# Tuning a nanobody against an Olsenella nucleotidyltransferase domain protein

The target is a nucleotidyltransferase domain-containing protein from Olsenella sp. YH-ols2217.

Target sequence: MVLTIDRITQAVHSACRGRPVSAAFLFGSYARGEATAESDVDLRIECTGCYRFSDVLDIQEALERELGLSVDVLSKPKRLMAPEFRAALDRDERLICVTQ

Starting nanobody (numbered sequentially, not by an antibody scheme): QVQLVESGGGLVQAGGSLRLSCAASGIDIDLLRMAWYRQDPGKQRALVARIGFDGYARYDDSVKGRFTISRDNAKNTVHLQMNSLKPEDTAVYYCNARDSVYSKDYWGQGTQVTVSS

Computed backbone of the complex, before any changes:
């Protein structure tokens, strides 16, 4: 089953509510329009200063429960990413959620 | 050149434990989804455990509560702690890394796990 970006966006809004997340971006095959039934949903989140690792795990679990698909959440700040990975991410990613 | 090298397999009696290791070189695993697969003779590889970028683990139902996947990004390694082993856990185990940005999978050579009754 290939989800729509609208469906993913609705789930992300719900999962991030009340958590220290300022923005969420879709990346990977879903962002490129290349998703198949076997594709993971790849999500990058930007966090506020009160961020805890448990928030990422809770978001992943909530999204997987709601969407019925594997979800991988990346919370590493872009400045800490390898330059080639960061450049590819910047090219492909799509903003799907801005909180507050 | 990216390489994944598994180690830690071997022969063990039922009820015993093994710890598989996967050492990555040529790529940093911190931006990769990592997994362990198993292959039985005559079958396709099957997912055993996977661990996402930030450490969220998922398991095949047959190994829940017995196996633990972990990652050590500083050492560029992934592990599978295999406890309470059963003869049906006998298989070749493969380390897998997926780079979602480049849509690329990497595989190790595999390590044999044999569990005797």
């Amino acid at each position: 089953m290939v989800l729509t970006i609208d469906r993913i966006t609705q789930a992300v809004h719900s999962a991030c509510r009340g958590r220290p997340v300022s923005a969420a971006f879709l990346f990977g095959s879903y962002a490129r329009g290349e998703a198949t039934a076997e594709s993971d949903v790849d999500l990058r989140i930007e966090c506020t200063g009160c961020y805890r690792f448990s928030d990422v795990l809770d978001i992943q679990e909530a999204l997987e429960r709601e969407l019925g698909l594997s979800v991988d959440v990346l919370s590493k700040p872009k400045r800490l990413m390898a330059p080639e990975f960061r450049a590819a991410l910047d090219r492909d990613e799509r903003l799907i959620c801005v909180t507050q | 050149q990216v390489q994944l090298v598994e180690s830690g397999g071997g022969l063990v009696q039922a009820g015993g434990s093994l710890r598989l290791s996967c050492a990555a070189s040529g790529i940093d695993i911190d931006l990769l989804r990592m997994a362990w697969y198993r292959q039985d003779p005559g079958k396709q590889r099957a997912l055993v455990a996977r661990i996402g970028f930030d450490g969220y683990a998922r398991y095949d139902d047959s190994v829940k509560g017995r196996f633990t996947i972990s990652r050590d990004n500083a050492k560029n390694t992934v592990h599978l702690q295999m406890n309470s082993l059963k003869p049906e856990d006998t298989a070749v185990y493969y380390c897998n890394a997926r780079d979602s940005v480049y849509s690329k999978d990497y595989w190790g050579q595999g390590t044999q796990v044999t569990v005797s009754s």

Every structure and binding verdict here is a prediction from a modelled interface, not a measurement.

## Round 1: What do histidine and arginine do in CDR2?

The binder's first replacements are Phe53 to His and Gly55 to Arg. Phe53 packs against target Phe27, Asp72, Val73 and Leu74, while Gly55 grazes Leu57 and the target's own Phe53.

Prediction: The modelled interaction gets weaker, and no reliable pose emerges. A more polar ring may suit this largely oily patch poorly, or arginine may crowd it.

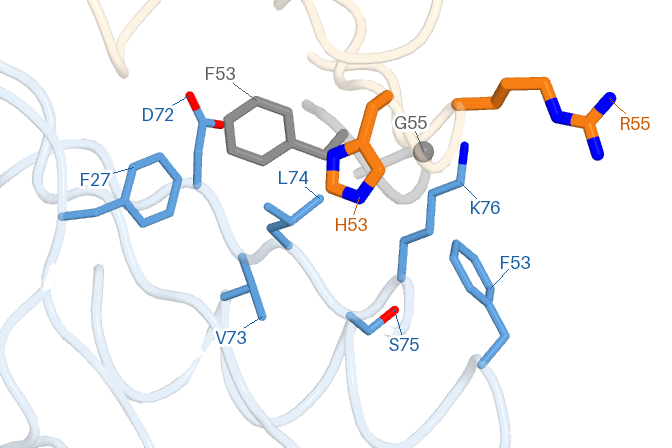
Binder Phe53 to His and Gly55 to Arg near target Phe27 and Leu74, with old side chains gray, new ones orange and target residues blue. Each close-up shows one of several predicted models, with close polar atoms joined by dashes; the text counts only contacts that most of the models share.

## Round 2: How do three less polar or smaller residues fare?

The binder takes Arg50 to Ile, Tyr56 to Ser and Ser103 to Ala. Arg50 forms salt bridges with target Asp40 and Asp72 and a hydrogen bond with Ser70. Tyr56 lies against Leu57, Gln60, Glu61 and Glu64, and Ser103 hydrogen-bonds to Arg32.

Prediction: The trio is predicted to weaken binding greatly, leaving the pose uncertain. Neither isoleucine nor alanine can supply the old polar bonds, though no single culprit is isolated.

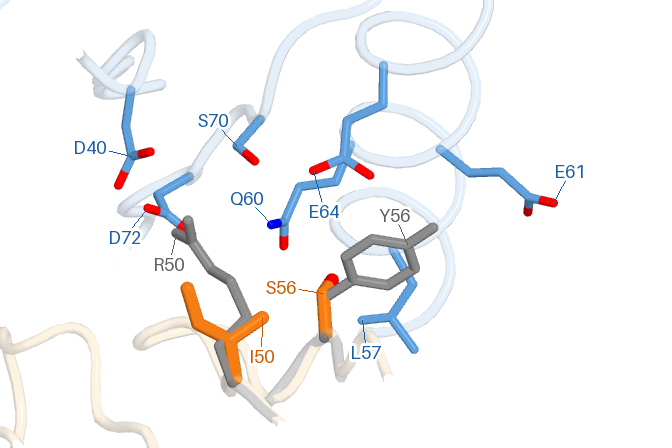
Tyr56 to Ser and Arg50 to Ile, overlaid on the parent's pose near target Asp40, Gln60 and Asp72.

## Round 3: What does a positive charge do at position 31?

The lone replacement is Leu31 to Lys, in CDR1. The leucine nestles among target Leu74, Met81 and Phe85.

Prediction: Lysine is far inferior by the score, with no dependable docking. Placing a charge among three hydrophobic side chains probably costs too much lost hydration.

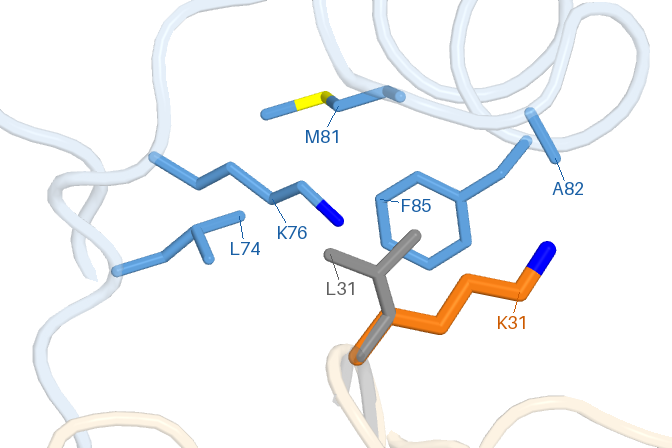
Leu31 to Lys, superimposed on the parent's pose beside target Leu74, Met81 and Phe85.

## Round 4: How does the binder respond to aspartate, serine and glycine?

This round combines Phe53 to Asp, Gly55 to Ser and Ser103 to Gly. The binder's ring covers target Phe27 and Asp72 through Leu74, Gly55 skims Leu57, and Ser103 bonds to Arg32.

Prediction: These changes are predicted to destabilize the complex severely, and the model cannot settle on a pose. Trading the ring for a negative charge near target Asp72 is a plausible cause, but the other replacements may contribute.

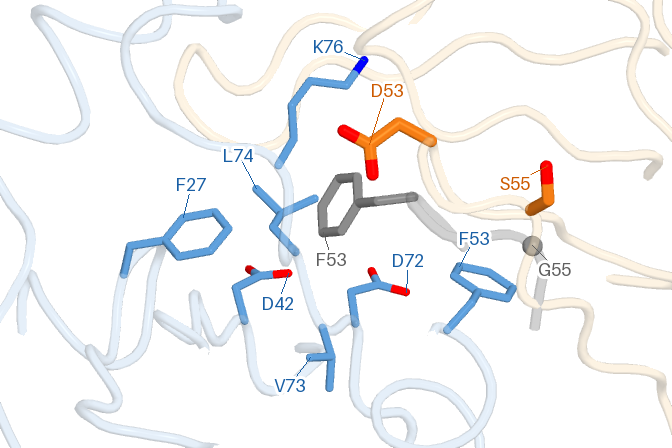
Phe53 to Asp and Gly55 to Ser, with target Phe27, Asp72 and Leu74.

## Round 5: What if an acid and a leucine trade places?

The replacements are Leu31 to Glu and Asp54 to Leu. Leu31 sits in the target's Leu74, Met81 and Phe85 cluster. Asp54 touches target Phe53 and Val56 and hydrogen-bonds to Ser75, including its backbone.

Prediction: The pair is predicted to weaken binding, and its placement is unreliable. Each new residue looks mismatched, with a charge facing hydrocarbon and a hydrocarbon facing hydrogen-bond donors.

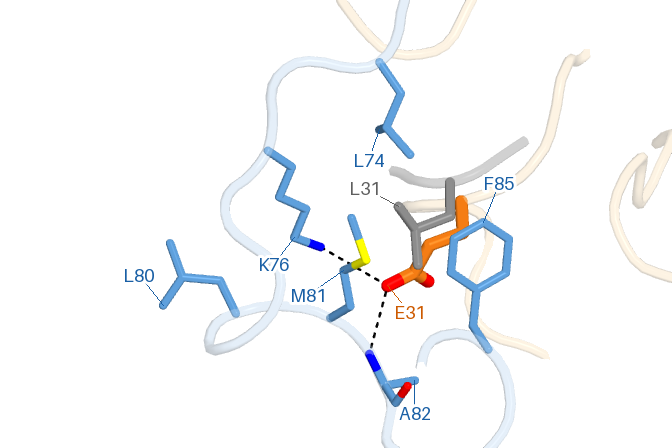
Leu31 to Glu beside target Leu74, Met81 and Phe85.

## Round 6: What comes of rearranging the charges?

The binder receives Asp30 to Gln, Arg50 to His and Gly52 to Arg. Asp30 pairs with target Lys76, Arg50 with Asp40 and Asp72, and Gly52 just brushes Asp72.

Prediction: The modelled interaction gets much weaker, without a trustworthy pose. Glutamine and a mostly neutral histidine would give up the salt bridges, and arginine may not fit in glycine's space.

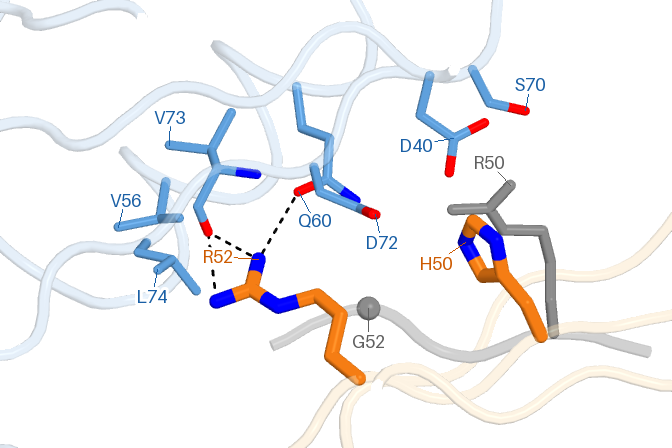
Gly52 to Arg and Arg50 to His near target Asp40, Ser70 and Asp72.

## Round 7: How do larger side chains fare at 56 and 103?

Here the replacements are Tyr56 to Trp and Ser103 to Arg. The tyrosine rests on the target helix bearing Leu57, Gln60, Glu61 and Glu64, and the serine bonds to Arg32.

Prediction: The variant is far inferior by the score and cannot be placed with confidence. Arg103 might repel target Arg32, or tryptophan might be too bulky.

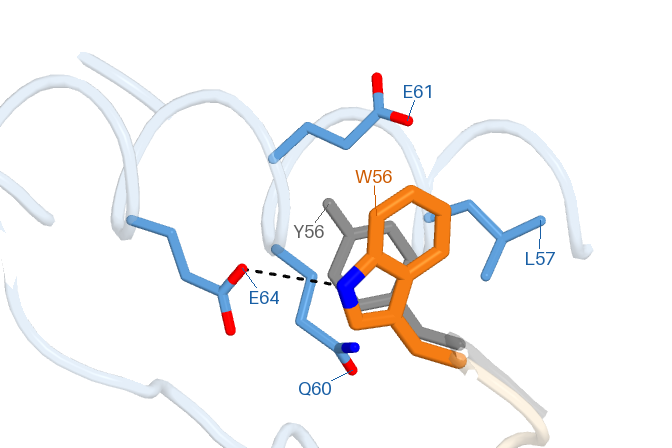
Tyr56 to Trp alongside target Leu57, Gln60, Glu61 and Glu64.

## Round 8: What do a longer acid and a proline bring?

This round pairs Asp54 to Glu with Ser100 to Pro in CDR3. Asp54 bonds to target Ser75 and packs against target Phe53 and Val56. Ser100 hydrogen-bonds to Asp42 and, through its backbone, to Arg32.

Prediction: The pair is predicted to strengthen binding and becomes the parent sequence. Glu54 preserves the aspartate's contacts. Pro100 loses the Asp42 hydrogen bond but keeps the Arg32 link and packs against Phe27, Asp42 and Phe85. Extra nonpolar contact could help, though neither replacement is tested alone.

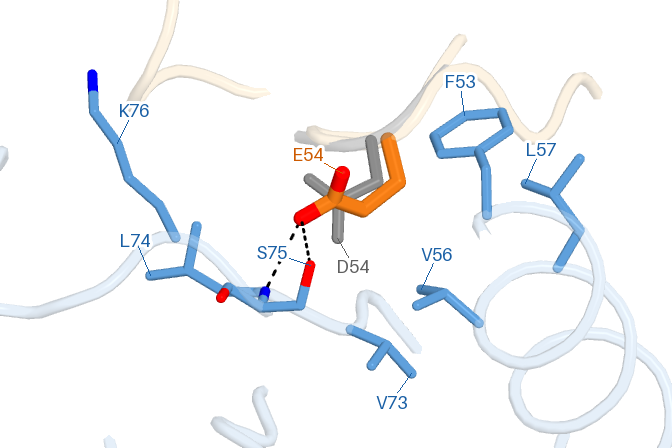
Asp54 to Glu near target Phe53, Val56 and Ser75.

## Round 9: What does tyrosine do at position 98?

The only replacement is Arg98 to Tyr. This CDR3 arginine forms a salt bridge with target Asp40 in the starting design but scarcely reaches it in the current parent.

Prediction: Tyrosine is predicted to stabilize the complex and is carried forward. It makes no consistent target contact, and the binder's Arg50 loses its bond to Ser70, so the contacts do not explain the gain.

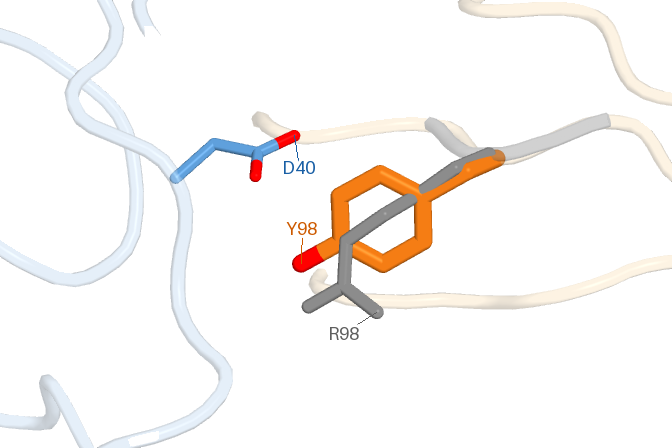
Arg98 to Tyr, shown with target Asp40.

## Round 10: How do isoleucine and asparagine fare in CDR2?

The binder takes Arg50 to Ile and Tyr56 to Asn. Arg50 bridges target Asp40 and Asp72, while Tyr56 spans Leu57, Gln60, Glu61 and Glu64.

Prediction: The modelled interaction gets far weaker. Ile50 has no lasting target contact, and Asn56 packs and hydrogen-bonds only with Gln60. The binder's Arg58 picks up a salt bridge to Asp40, apparently too little compensation. As in round 2, losing Arg50's charge is a suspect.

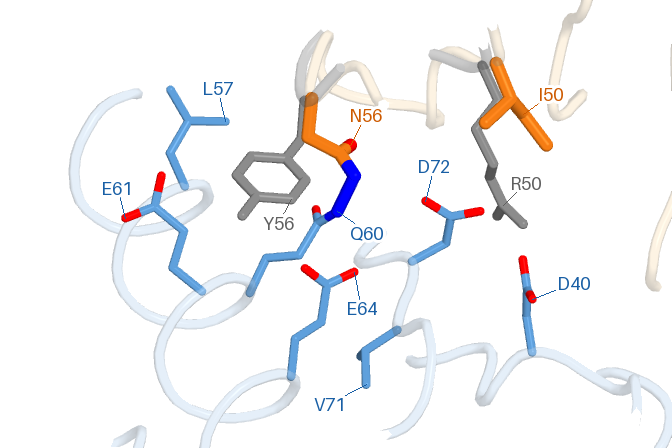
Tyr56 to Asn and Arg50 to Ile near target Asp40, Gln60 and Asp72.

## Round 11: What happens with replacements at 33 and 52?

This variant carries Arg33 to Tyr and Gly52 to Asn. In CDR1, Arg33 forms salt bridges with target Asp40, Asp42 and Asp72. Gly52 lies at the edge of Asp72.

Prediction: The pair is predicted to weaken binding sharply, and no convincing pose remains. Tyrosine cannot balance the clustered acids, a likely cost, and asparagine may add crowding.

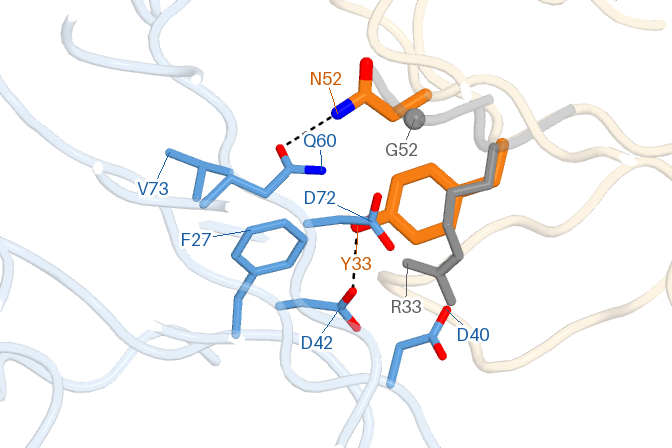
Arg33 to Tyr and Gly52 to Asn by target Asp40, Asp42 and Asp72.

## Round 12: How much does the side chain at 56 matter?

The single replacement Tyr56 to Gly removes the ring lying along target Leu57, Gln60, Glu61 and Glu64.

Prediction: The variant is about level by the score, so the parent sequence stays. Gly56 only grazes Leu57 and Gln60, while the binder's Glu54 gains packing with Leu74 and a bond to the Lys76 backbone. The ring seems dispensable, which points toward Arg50 to Ile as the larger problem in round 10.

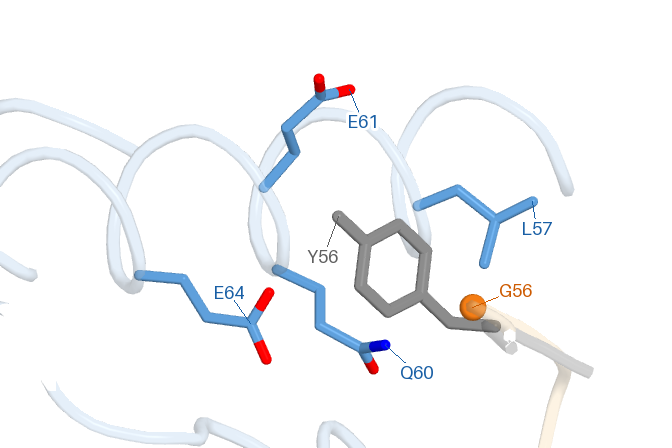
Tyr56 to Gly opposite target Leu57, Gln60, Glu61 and Glu64.

## Round 13: Does the length of the acid at 99 matter?

The replacement is Asp99 to Glu, at a CDR3 position in marginal contact with target Phe85.

Prediction: The modelled interaction is essentially unchanged, and glutamate is not kept. Glu99 finds no steady partner, although binder Arg58 gains a bond to Ser70 and Pro100 gains packing with Asp42. Neither acid appears to offer much to a phenyl ring.

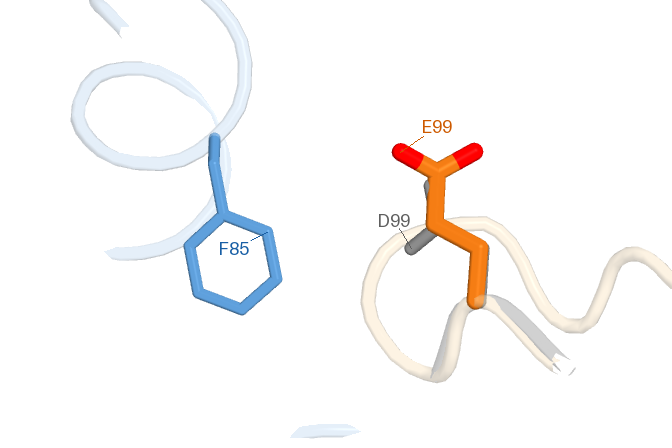
Asp99 to Glu, shown with target Phe85.

## Round 14: What if serine and arginine switch positions?

The binder gets Arg33 to Ser and Ser103 to Arg. Arg33 engages target Asp40, Asp42 and Asp72, and Ser103 bonds to Arg32.

Prediction: The switch is predicted to destabilize the complex heavily, with the pose left in doubt. Net charge is unchanged, so placement probably matters: a positive charge leaves the acids and appears near a target arginine.

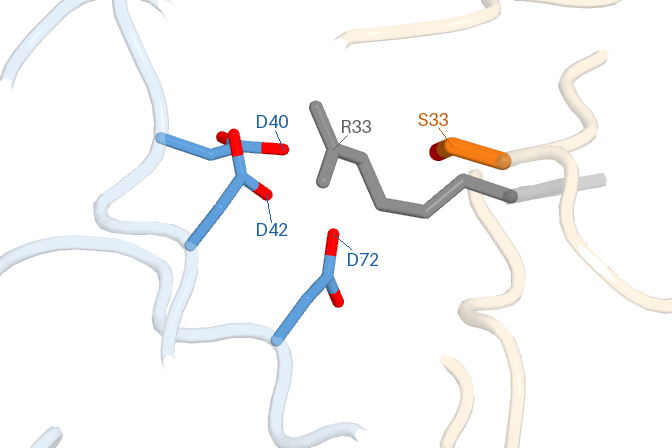
Arg33 to Ser facing target Asp40, Asp42 and Asp72.

## Round 15: How does isoleucine compare with leucine at 31?

Leu31 to Ile alters only the branching of the side chain that meets target Leu74, Met81 and Phe85.

Prediction: Isoleucine is inferior by the score. It retains only Phe85, and added packing elsewhere, of binder Asp30 on Lys76 and Pro100 on Asp42, does not make up the difference. Together with round 3, this suggests the site needs leucine's shape as well as its hydrophobicity.

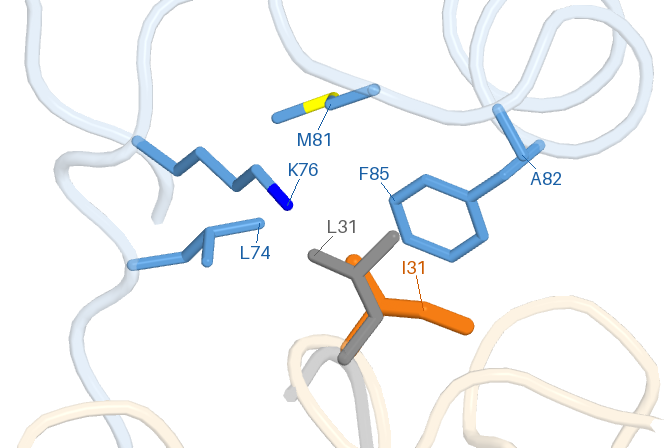
Leu31 to Ile beside target Leu74, Met81 and Phe85.

## Round 16: What do glycine, tyrosine and alanine do together?

The replacements are Tyr56 to Gly, Asp99 to Tyr and Pro100 to Ala. Tyr56 lies along the target's Leu57 to Glu64 stretch, and Asp99 hardly touches Phe85. Pro100 packs against Phe27 and bonds to Arg32 through its backbone.

Prediction: The modelled interaction gets stronger, making this the new parent sequence. Tyr99 packs against Phe85, and Ala100 keeps the Arg32 bond while giving up Phe27. Gly56 makes little contact, but neighbouring Gly55 gains a backbone bond to Gln60. Since Gly56 alone is neutral, the new aromatic pairing is an appealing but unproven explanation.

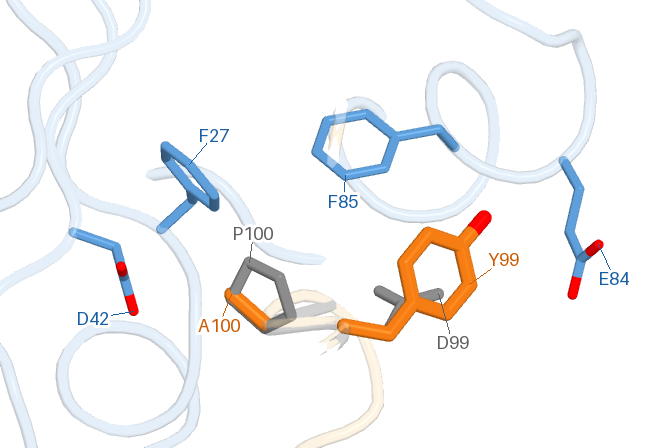
Pro100 to Ala and Asp99 to Tyr near target Phe27, Asp42 and Phe85.

## Round 17: How do two leucines and a lysine fare?

The binder takes Phe53 to Leu, Glu54 to Leu and Ser103 to Lys. Its Phe53 covers target Phe27, Asp72 and Leu74. Glu54 touches Val56 and hydrogen-bonds to Ser75 and the Lys76 backbone, while Ser103 bonds to Arg32.

Prediction: This set is predicted to weaken binding drastically and yields no credible pose. A lost ring, lost hydrogen bonds and a positive charge near Arg32 could each contribute.

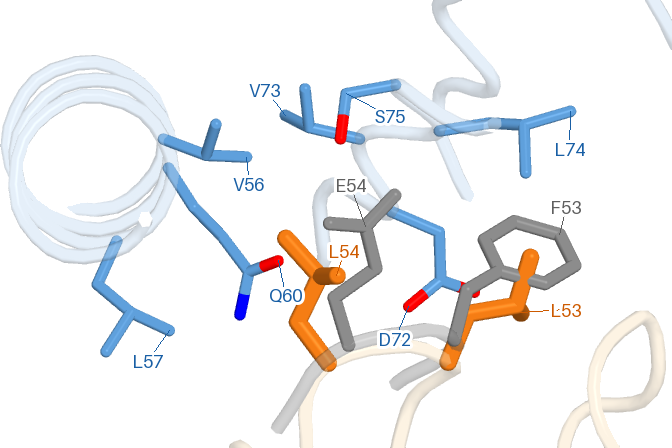
Glu54 to Leu and Phe53 to Leu near target Val56, Leu74 and Ser75.

## Round 18: What do tyrosines do at 30 and 101?

The replacements are Asp30 to Tyr and Val101 to Tyr. Asp30 pairs with target Lys76. Val101 tucks against Phe27, Phe85 and Ala88, its backbone bonded to Arg32.

Prediction: The variant is far inferior by the score. Tyr30 packs against Lys76 and Met81 without a salt bridge. Tyr101 keeps Arg32 and Ala88 but loses both phenylalanines. Binder Leu31 also loses Met81, and Glu54 loses Val56, suggesting that the bulky rings disturb the wider fit.

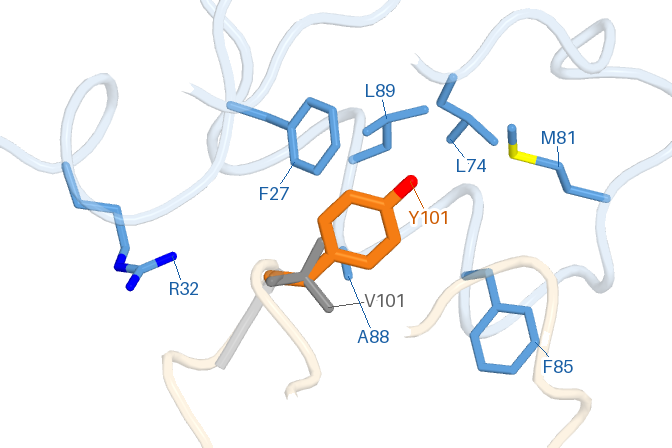
Val101 to Tyr among target Phe27, Arg32, Phe85 and Ala88.

## Round 19: What follows from glycine at 33 and histidine at 99?

This round combines Arg33 to Gly and Tyr99 to His. Arg33 bridges target Asp40 and Asp72, and Tyr99 leans on Phe85.

Prediction: The pair is predicted to destabilize the complex greatly. His99 still packs against Phe85, but Gly33 has no stable target contact and binder Gly55 loses its Gln60 bond. The missing salt bridges seem the likeliest cause, consistent with rounds 11 and 14.

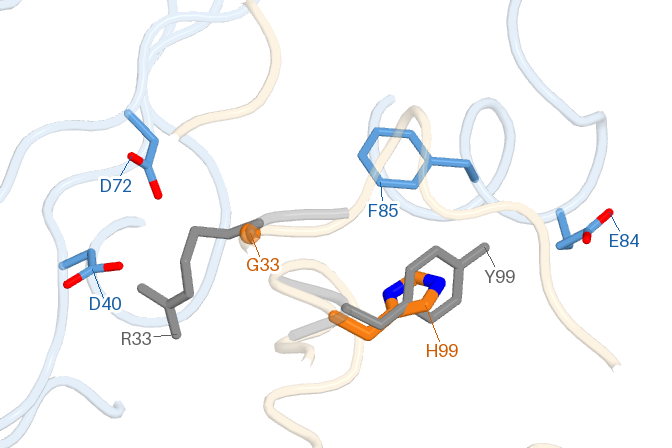
Arg33 to Gly and Tyr99 to His near target Asp40, Asp72 and Phe85.

## What does this target want from a binder?

The best design comes from round 16. It carries Asp54 to Glu, Tyr56 to Gly, Arg98 to Tyr, Asp99 to Tyr and Ser100 to Ala. It has a confidently modelled interface and is far superior to the start by the score.

Final sequence: QVQLVESGGGLVQAGGSLRLSCAASGIDIDLLRMAWYRQDPGKQRALVARIGFEGGARYDDSVKGRFTISRDNAKNTVHLQMNSLKPEDTAVYYCNAYYAVYSKDYWGQGTQVTVSS

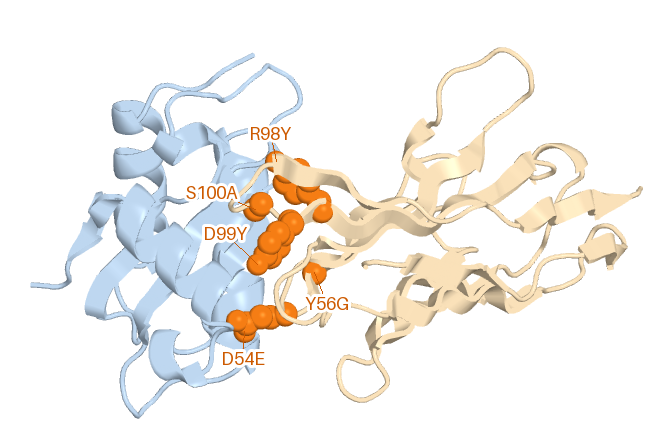
The final complex, with the target pale blue, the binder pale orange and side chains that differ from the start as orange spheres.

The predictions favor matched charges: binder Arg33 and Arg50 against target Asp40 and Asp72, and binder Asp30 against Lys76. They also favor well-fitted hydrophobic residues, with Leu31 against Leu74, Met81 and Phe85, binder Phe53 over Phe27 and Leu74, and Val101 among Phe27, Phe85 and Ala88.

Around that core, the favored designs keep an acid at binder position 54 for target Ser75, and hold target Arg32 through Ser103 and the backbone at 100 and 101. There is more freedom at binder positions 56 and 98 to 100, where the best design places an aromatic Tyr99 against Phe85.

The predictions argue most directly against putting a charge or isoleucine at position 31. From combined replacements, they also discourage removing Arg33, Arg50 or the ring at 53, placing leucine at 54, enlarging Gly52 or Val101, and adding a positive charge at 103.